Interviewer: The target is a bacterial HicB-like antitoxin domain-containing protein: MGRRSLTVKKIRKTRRFTVVLERDEDGSYVASIPALAGCHTQGRSVDQAMRRIREAAELWLEVHRERRGGSLPTFDLVGVQQLDLPA

The starting binder is a nanobody, numbered sequentially along its chain: EVQLVESGGGLVQAGGSLRLFCAASGFTLSDGPTAWLRQAPGKRREWVALIASDGGTNYADSVKDRFTISRDNAKNTVSLQMNSLKPEDTAIYFCARSMGRGRALWGQGTQVTVSS

The predicted pose of the binder on its target:
């Protein structure tokens, strides 16, 4: 069986990020990605907030591609809990 | 040929104001998000502000209520109004814009120096 040089398909890696959606007191939706420091946005609807956070996250990853000594940490979502605390 | 050019940097006293501009040529800024970032000497590059393709904005906590990002679609520019400047705001400021397919276009940066 002769060896042939095959064109290897480049598999695009997809990275999963948790988006946290919260509704503030004025009814706006705030979307944030905990793994991406400072990556948050808001919208008047869930759909708008999700579109905006997708754009922001894509740009965030582009502008932080330069190494800071390593890759982004990876976290698997286990759950979300709400705590009632005295404030 | 696509290009982003920052301008408006300079030396300003603490408490003062400065307006930065990011001008685009060869493409339409409003078709994607634009961000301002900054990098002080010896520090990591810091996210400052973003304007989404549809005009929504967000800000880093450290500049919230002092800085305003805006876009002028007729001039194809994004600007950053910086008020109540502090010495900690001293940095090279960059605008960056997503071009799709995992690529960002960067300007060369404009120096902002805030003296005490």
């Amino acid at each position: 069986m002769g060896r042939r040089s095959l064109t290897v398909k480049k598999i695009r890696k997809t990275r999963r990020f948790t988006v946290v959606l919260e509704r503030d007191e004025d009814g706006s939706y705030v979307a944030s990605i905990p793994a991406l420091a400072g990556c948050h946005t808001q919208g008047r609807s869930v759909d708008q907030a999700m579109r905006r956070i997708r754009e922001a996250a894509e740009l965030w990853l582009e502008v932080h591609r330069e190494r800071r000594g390593g890759s982004l940490p990876t976290f698997d979502l286990v759950g979300v809990q709400q705590l009632d605390l005295p404030a | 040929e696509v290009q982003l050019v920052e301008s408006g940097g300079g030396l300003v006293q603490a408490g003062g104001s400065l307006r930065l501009f990011c001008a685009a040529s060869g493409f339409t800024l409003s078709d994607g998000p634009t961000a301002w970032l900054r990098q002080a000497p010896g520090k990591r590059r810091e996210w400052v502000a973003l304007i989404a393709s549809d005009g929504g904005t967000n800000y880093a906590d450290s500049v919230k209520d002092r800085f305003t990002i805006s876009r002028d679609n007729a001039k194809n520019t994004v600007s950053l109004q910086m008020n109540s400047l502090k010495p900690e705001d001293t940095a090279i400021y960059f605008c960056a814009r997503s071009m799709g397919r995992g690529r960002a276009l960067w300007g060369q940066g404009t120096q902002v120096t805030v003296s005490s």

Where do they meet?

Designer: Mainly along a target helix bearing Arg52, Glu55, Leu59, Glu62 and Val63, beside a strand bearing His40. All structures and binding changes here are computed predictions, not observations. Mutations are always in the binder.

Interviewer: What does the first trial, glycine in place of Arg101 in CDR3, do?

Designer: The modelled interaction is essentially unchanged. Neither residue holds a lasting contact with the target, and the starting sequence remains the working design.

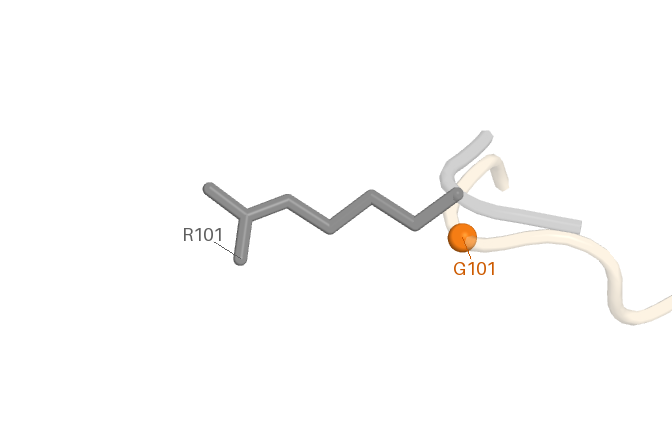
Glycine in place of Arg101, with old side chains gray, new ones orange and target residues blue, though none is near enough to appear here. These views use one predicted model apiece and draw its polar contacts as dashes; the description keeps to bonds found in a majority of the models.

Interviewer: Next, arginine in place of Thr34 in CDR1 and aspartate in place of Ser98 in CDR3?

Designer: The predicted effect is negative, so neither stays. Position 34 only grazes the target's Leu59 either way. Ser98 grazes it too, but aspartate puts a negative charge near the target's Glu58, probably causing repulsion.

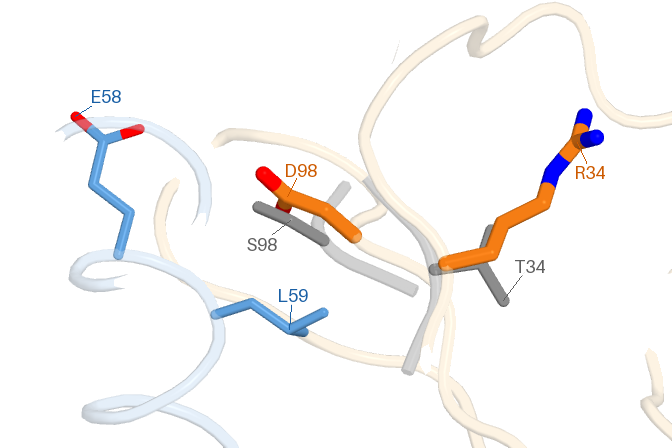
Aspartate at 98 and arginine at 34, with target Glu58 and Leu59.

Interviewer: In CDR2, asparagine in place of Ser53 and alanine in place of Gly56?

Designer: The modelled interaction gets far weaker, and both are dropped. Ser53 hydrogen-bonds to the target's Glu55 through backbone and side chain, while Gly56 skims the target's Arg52. The variant has no reliable placement, leaving the cause uncertain.

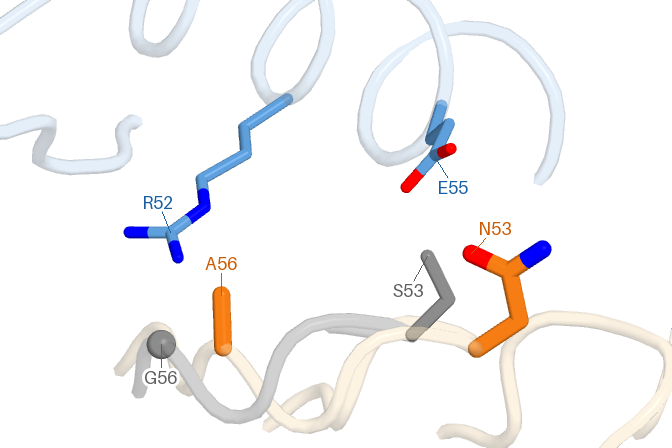
Asparagine at 53 and alanine at 56, with target Arg52 and Glu55.

Interviewer: What about tyrosine in place of Pro33, arginine in place of Ala52 and tyrosine in place of Asp54?

Designer: The predicted effect is strongly negative, so the working design stands. Pro33 in CDR1 rests against the target's Glu55 and Leu59, and Asp54 in CDR2 forms a salt bridge with the target's Arg52. Crowding or lost charge pairing could matter, but no dependable binding position emerges.

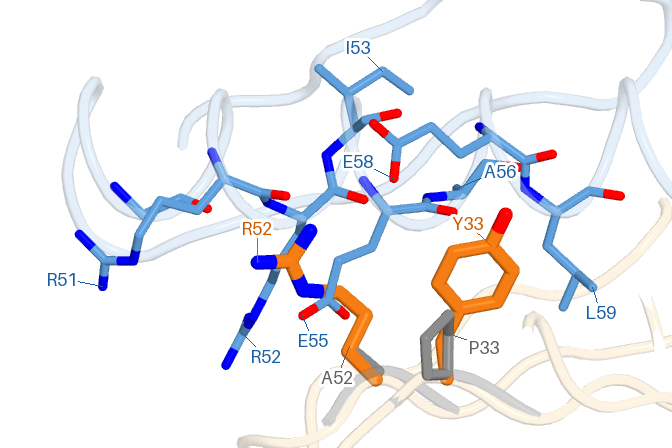
Tyrosine at 33 and arginine at 52, overlaid on the earlier pose, with target residues including Arg52, Glu55 and Leu59.

Interviewer: And serine in place of Asn58 in CDR2?

Designer: The modelled interaction gets stronger, making this the working design. Like asparagine, serine lies against the target's His40 and hydrogen-bonds to its backbone. The shorter side chain may fit the strand better, though the contacts don't explain the gain.

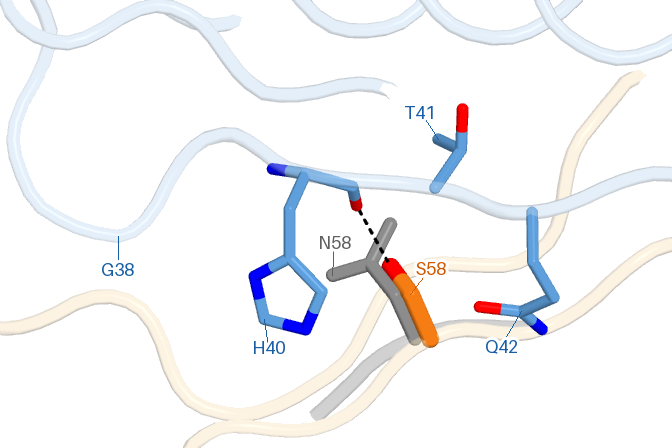
Serine in place of Asn58, with target His40, Thr41 and Gln42.

Interviewer: How about threonine in place of Tyr59, glycine in place of Arg101 and proline in place of Ala104?

Designer: The predicted effect is positive, and all three carry forward. Thr59 keeps tyrosine's backbone hydrogen bond to the target's His40, and position 101 still has no steady partner. In CDR3, Ala104 touches the target's Glu62, while proline also reaches Val63. That nonpolar contact plausibly helps, but its share isn't isolated.

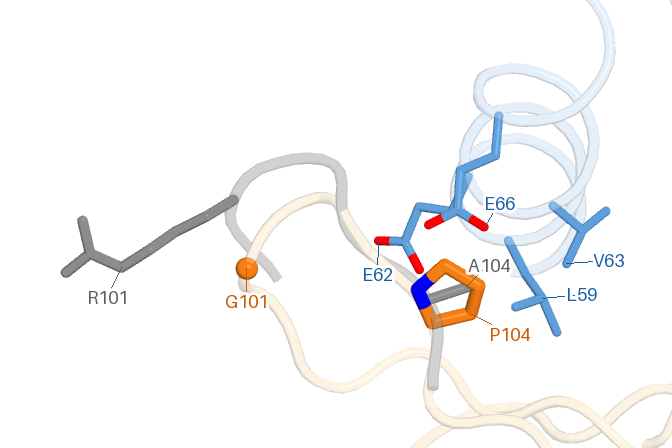
Proline at 104 and glycine at 101, with target Leu59, Glu62, Val63 and Glu66.

Interviewer: Now asparagine in place of Pro33 and asparagine in place of Asp54?

Designer: A much weaker modelled interaction rules out this pair. The variant can't be placed with confidence. It gives up the ring against the target's Leu59 and the charge facing the target's Arg52, and either loss could matter.

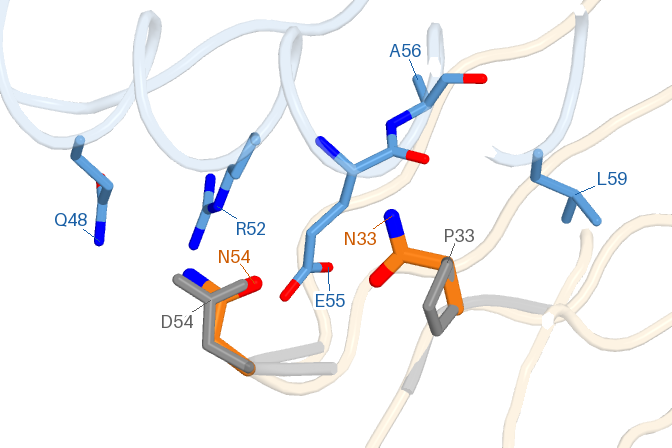
Asparagines at 33 and 54, overlaid on the earlier pose, with target residues including Arg52, Glu55 and Leu59.

Interviewer: Histidine in place of Pro33, with leucine in place of Thr57 in CDR2?

Designer: The predicted effect is sharply negative, and neither is kept. Thr57 only brushes the target's Gln42, so losing proline's fit against the helix seems likelier to blame, but there is no trustworthy structure to check.

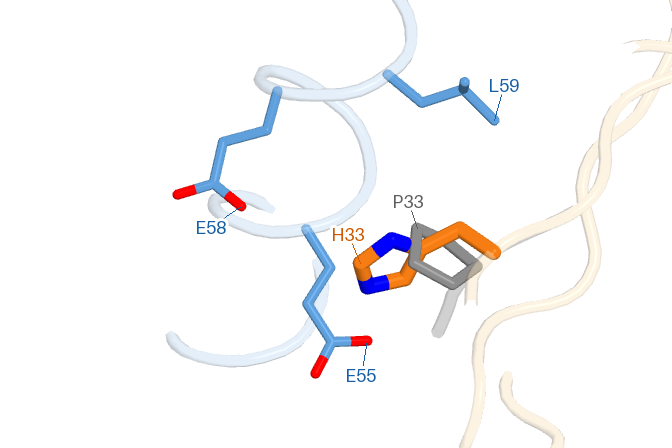
Histidine in place of Pro33, with target Glu55, Glu58 and Leu59.

Interviewer: What follows from glutamate in place of Thr34, tyrosine in place of Gly100 and phenylalanine in place of Pro104?

Designer: The modelled interaction gets far weaker, so the working design holds. Glu34 remains peripheral and Tyr100 finds no stable partner. Phe104 additionally reaches the target's Leu59, but the binder shifts, losing contacts that include Ser98's hydrogen bond to the target's Glu62. Extra bulk may displace it.

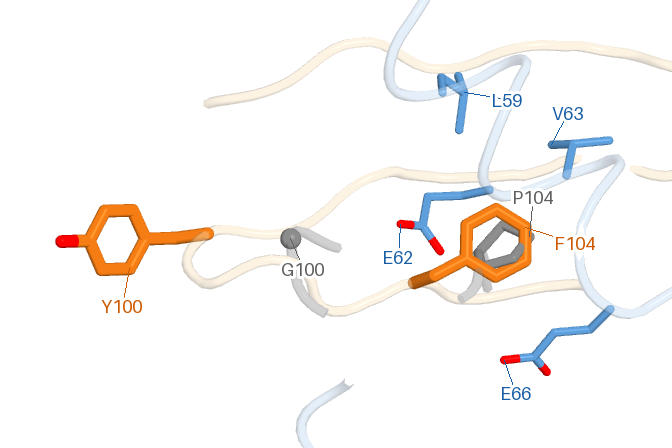
Phenylalanine at 104 and tyrosine at 100, with target Leu59, Glu62, Val63 and Glu66.

Interviewer: Tryptophan in place of Thr34 and histidine in place of Ser98?

Designer: Here the predicted effect is negative, and both are discarded. Tryptophan hardly meets the target's Leu59, like threonine. Histidine preserves serine's contact with Leu59 and its hydrogen bond to the target's Glu62, so the contacts leave the decline unexplained.

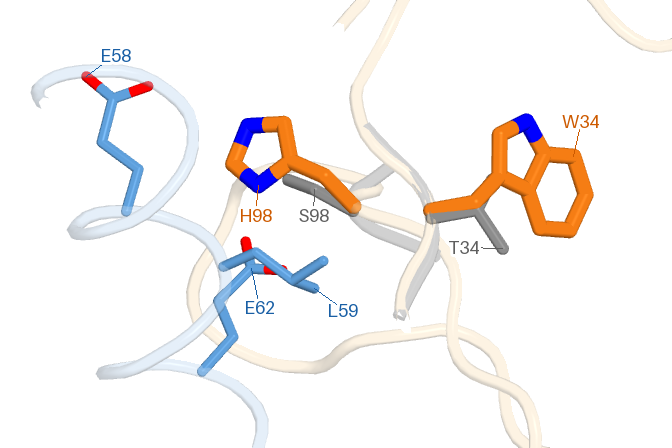
Histidine at 98 and tryptophan at 34, with target Glu58, Leu59 and Glu62.

Interviewer: Within CDR3, methionine in place of Ser98, glycine in place of Arg103 and valine in place of Pro104?

Designer: The predicted effect is about neutral, so nothing carries forward. Met98 trades the hydrogen bond to the target's Glu62 for broader packing. Arg103's salt bridge to the target's Glu66 goes, while the backbones of Gly103 and Val104 bond to Glu62 and Glu66 respectively. Gains and losses may cancel.

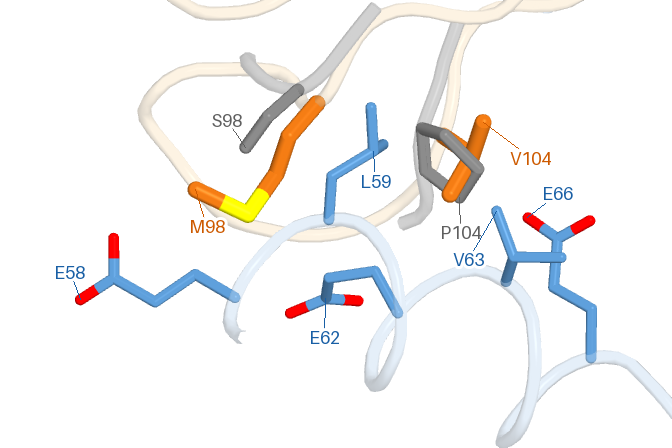
Valine at 104 and methionine at 98, with the old binder overlaid on the new pose, beside target Leu59, Glu62, Val63 and Glu66.

Interviewer: And leucine in place of Pro33 with serine in place of Gly56?

Designer: The modelled interaction gets much weaker, and the pair is dropped. No credible arrangement emerges even with a nonpolar residue at 33. Proline's compact rigidity may matter, although every replacement so far has come with another mutation.

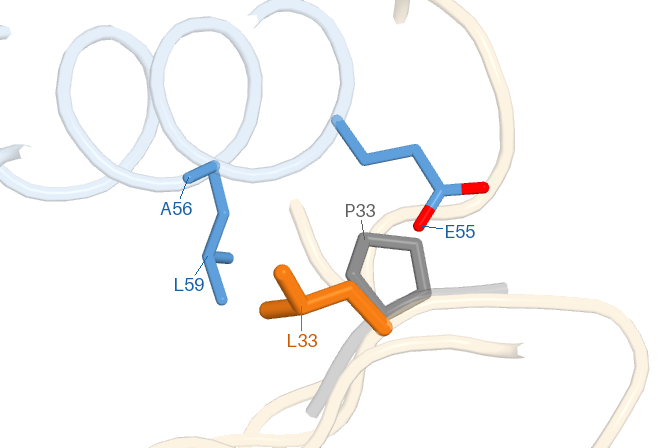
Leucine in place of Pro33, with target Glu55, Ala56 and Leu59.

Interviewer: What about just glycine in place of Ser53?

Designer: The predicted effect is negative, so serine stays. The backbone hydrogen bond to the target's Glu55 survives, but the side-chain bond disappears, and Asp54 loses its packing against the target's Arg52. The hydroxyl probably helps anchor CDR2.

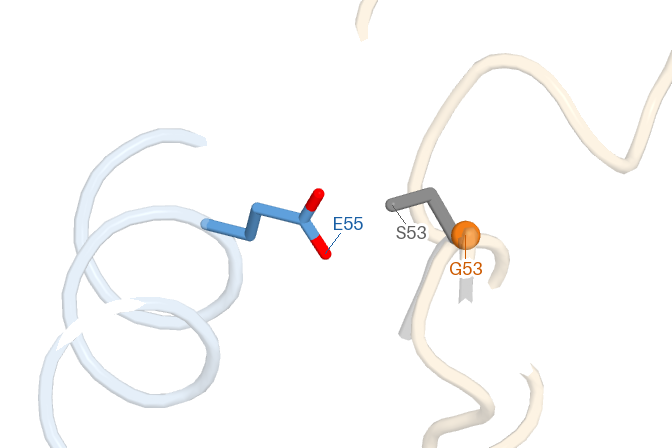
Glycine in place of Ser53, with target Glu55.

Interviewer: Valine in place of Ala52 in CDR2, and aspartate in place of Gly102 in CDR3?

Designer: The modelled interaction gets stronger, and both join the working design. Alanine touches the target's Arg52, while the larger valine also reaches Glu55. Asp102 keeps glycine's backbone hydrogen bond to the target's Arg65 and adds a salt bridge with Arg12 in a target loop. Either could contribute.

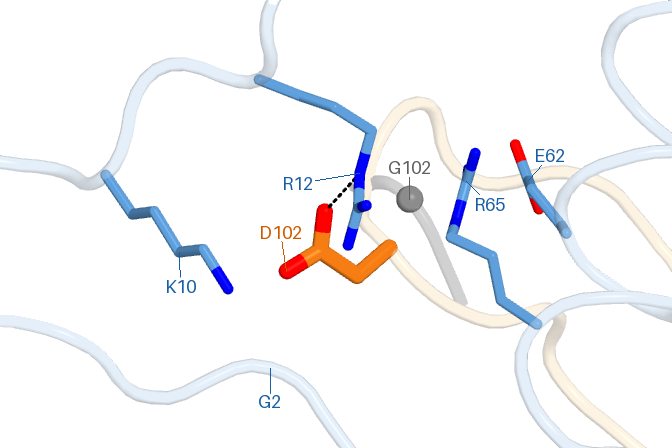
Aspartate in place of Gly102, with target residues including Lys10, Arg12 and Arg65.

Interviewer: Isoleucine in place of Asp54, by itself?

Designer: The predicted effect is strongly negative, so aspartate remains. Isoleucine lies against the target's Arg51 and Arg52 and makes a backbone hydrogen bond to the latter, but the salt bridge is gone. Packing apparently can't replace charge pairing here.

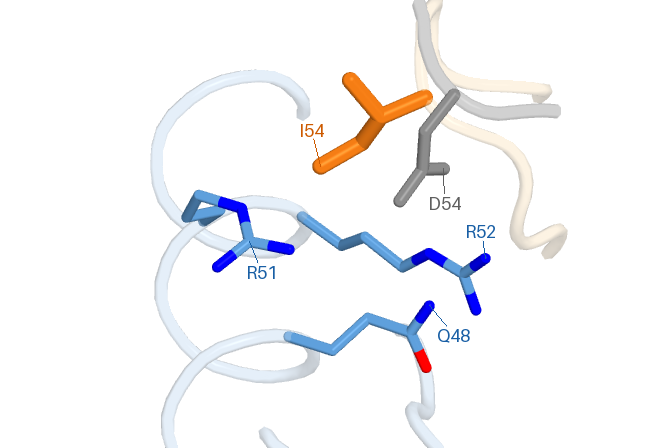
Isoleucine in place of Asp54, with target Gln48, Arg51 and Arg52.

Interviewer: Phenylalanine in place of Ser53, with alanine in place of Gly56?

Designer: The modelled interaction gets far weaker, and neither is adopted. Phenylalanine leans on the target's Glu55 and keeps the backbone bond, but lacks serine's hydroxyl. Ala56 now presses against the target's Arg52, while Asp54 loses its packing there, suggesting a disturbed loop.

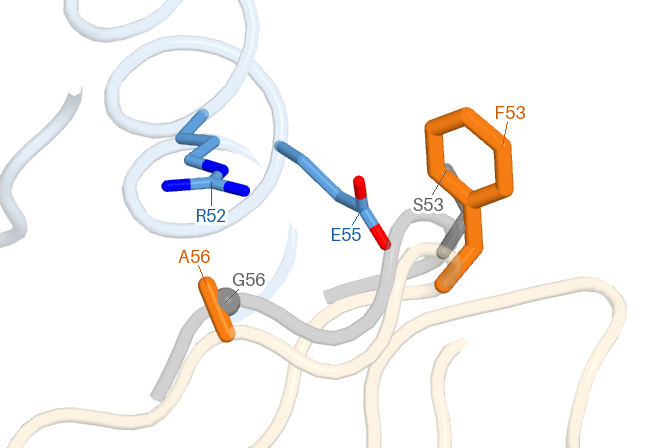
Phenylalanine at 53 and alanine at 56, with target Arg52 and Glu55.

Interviewer: In CDR3, valine in place of Met99 and leucine in place of Pro104?

Designer: The predicted effect is negative, leaving the working design unchanged. Val99 loses methionine's faint contact with the target's Glu62. Leucine meets the same residues as proline, but the binder's Asp102 now sits near Glu62, so a loop adjustment may bring repulsion.

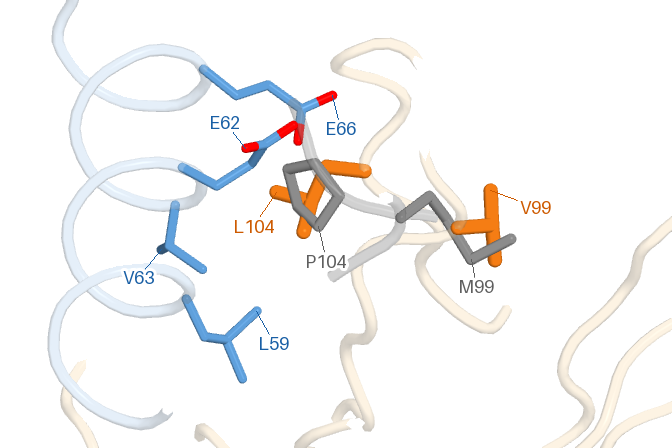
Leucine at 104 and valine at 99, with target Leu59, Glu62, Val63 and Glu66.

Interviewer: Which design comes out best?

Designer: The one carrying Val52, Ser58, Thr59, Gly101, Asp102 and Pro104, whose modelled interaction is far stronger than at the start: EVQLVESGGGLVQAGGSLRLFCAASGFTLSDGPTAWLRQAPGKRREWVALIVSDGGTSTADSVKDRFTISRDNAKNTVSLQMNSLKPEDTAIYFCARSMGGDRPLWGQGTQVTVSS

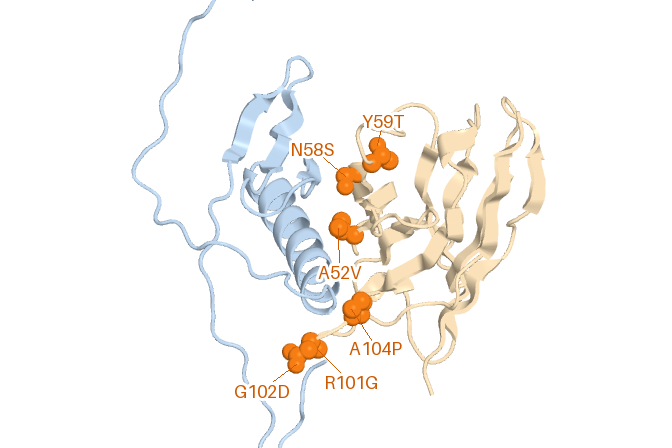
The final complex, target pale blue and binder pale orange, with side chains that differ from the start as orange spheres.

Interviewer: So what does this target want?

Designer: The predictions favor nonpolar cover for its Leu59, Trp60 and Val63, supplied by the binder's Pro33, Pro104 and framework Trp47 and Trp106, which were never varied. The clearest polar preferences are binder Asp54 facing target Arg52, binder Ser53 bonding to target Glu55, and a small serine at 58 beside target His40. Valine at 52 and aspartate at 102, facing target Arg12, are favored as a pair.

The predictions argue against losing the charge at 54 or the hydroxyl at 53. On evidence from combined mutations only, they also discourage replacing Pro33, adding large side chains at 104, or placing an acid at 98 near the target's Glu58.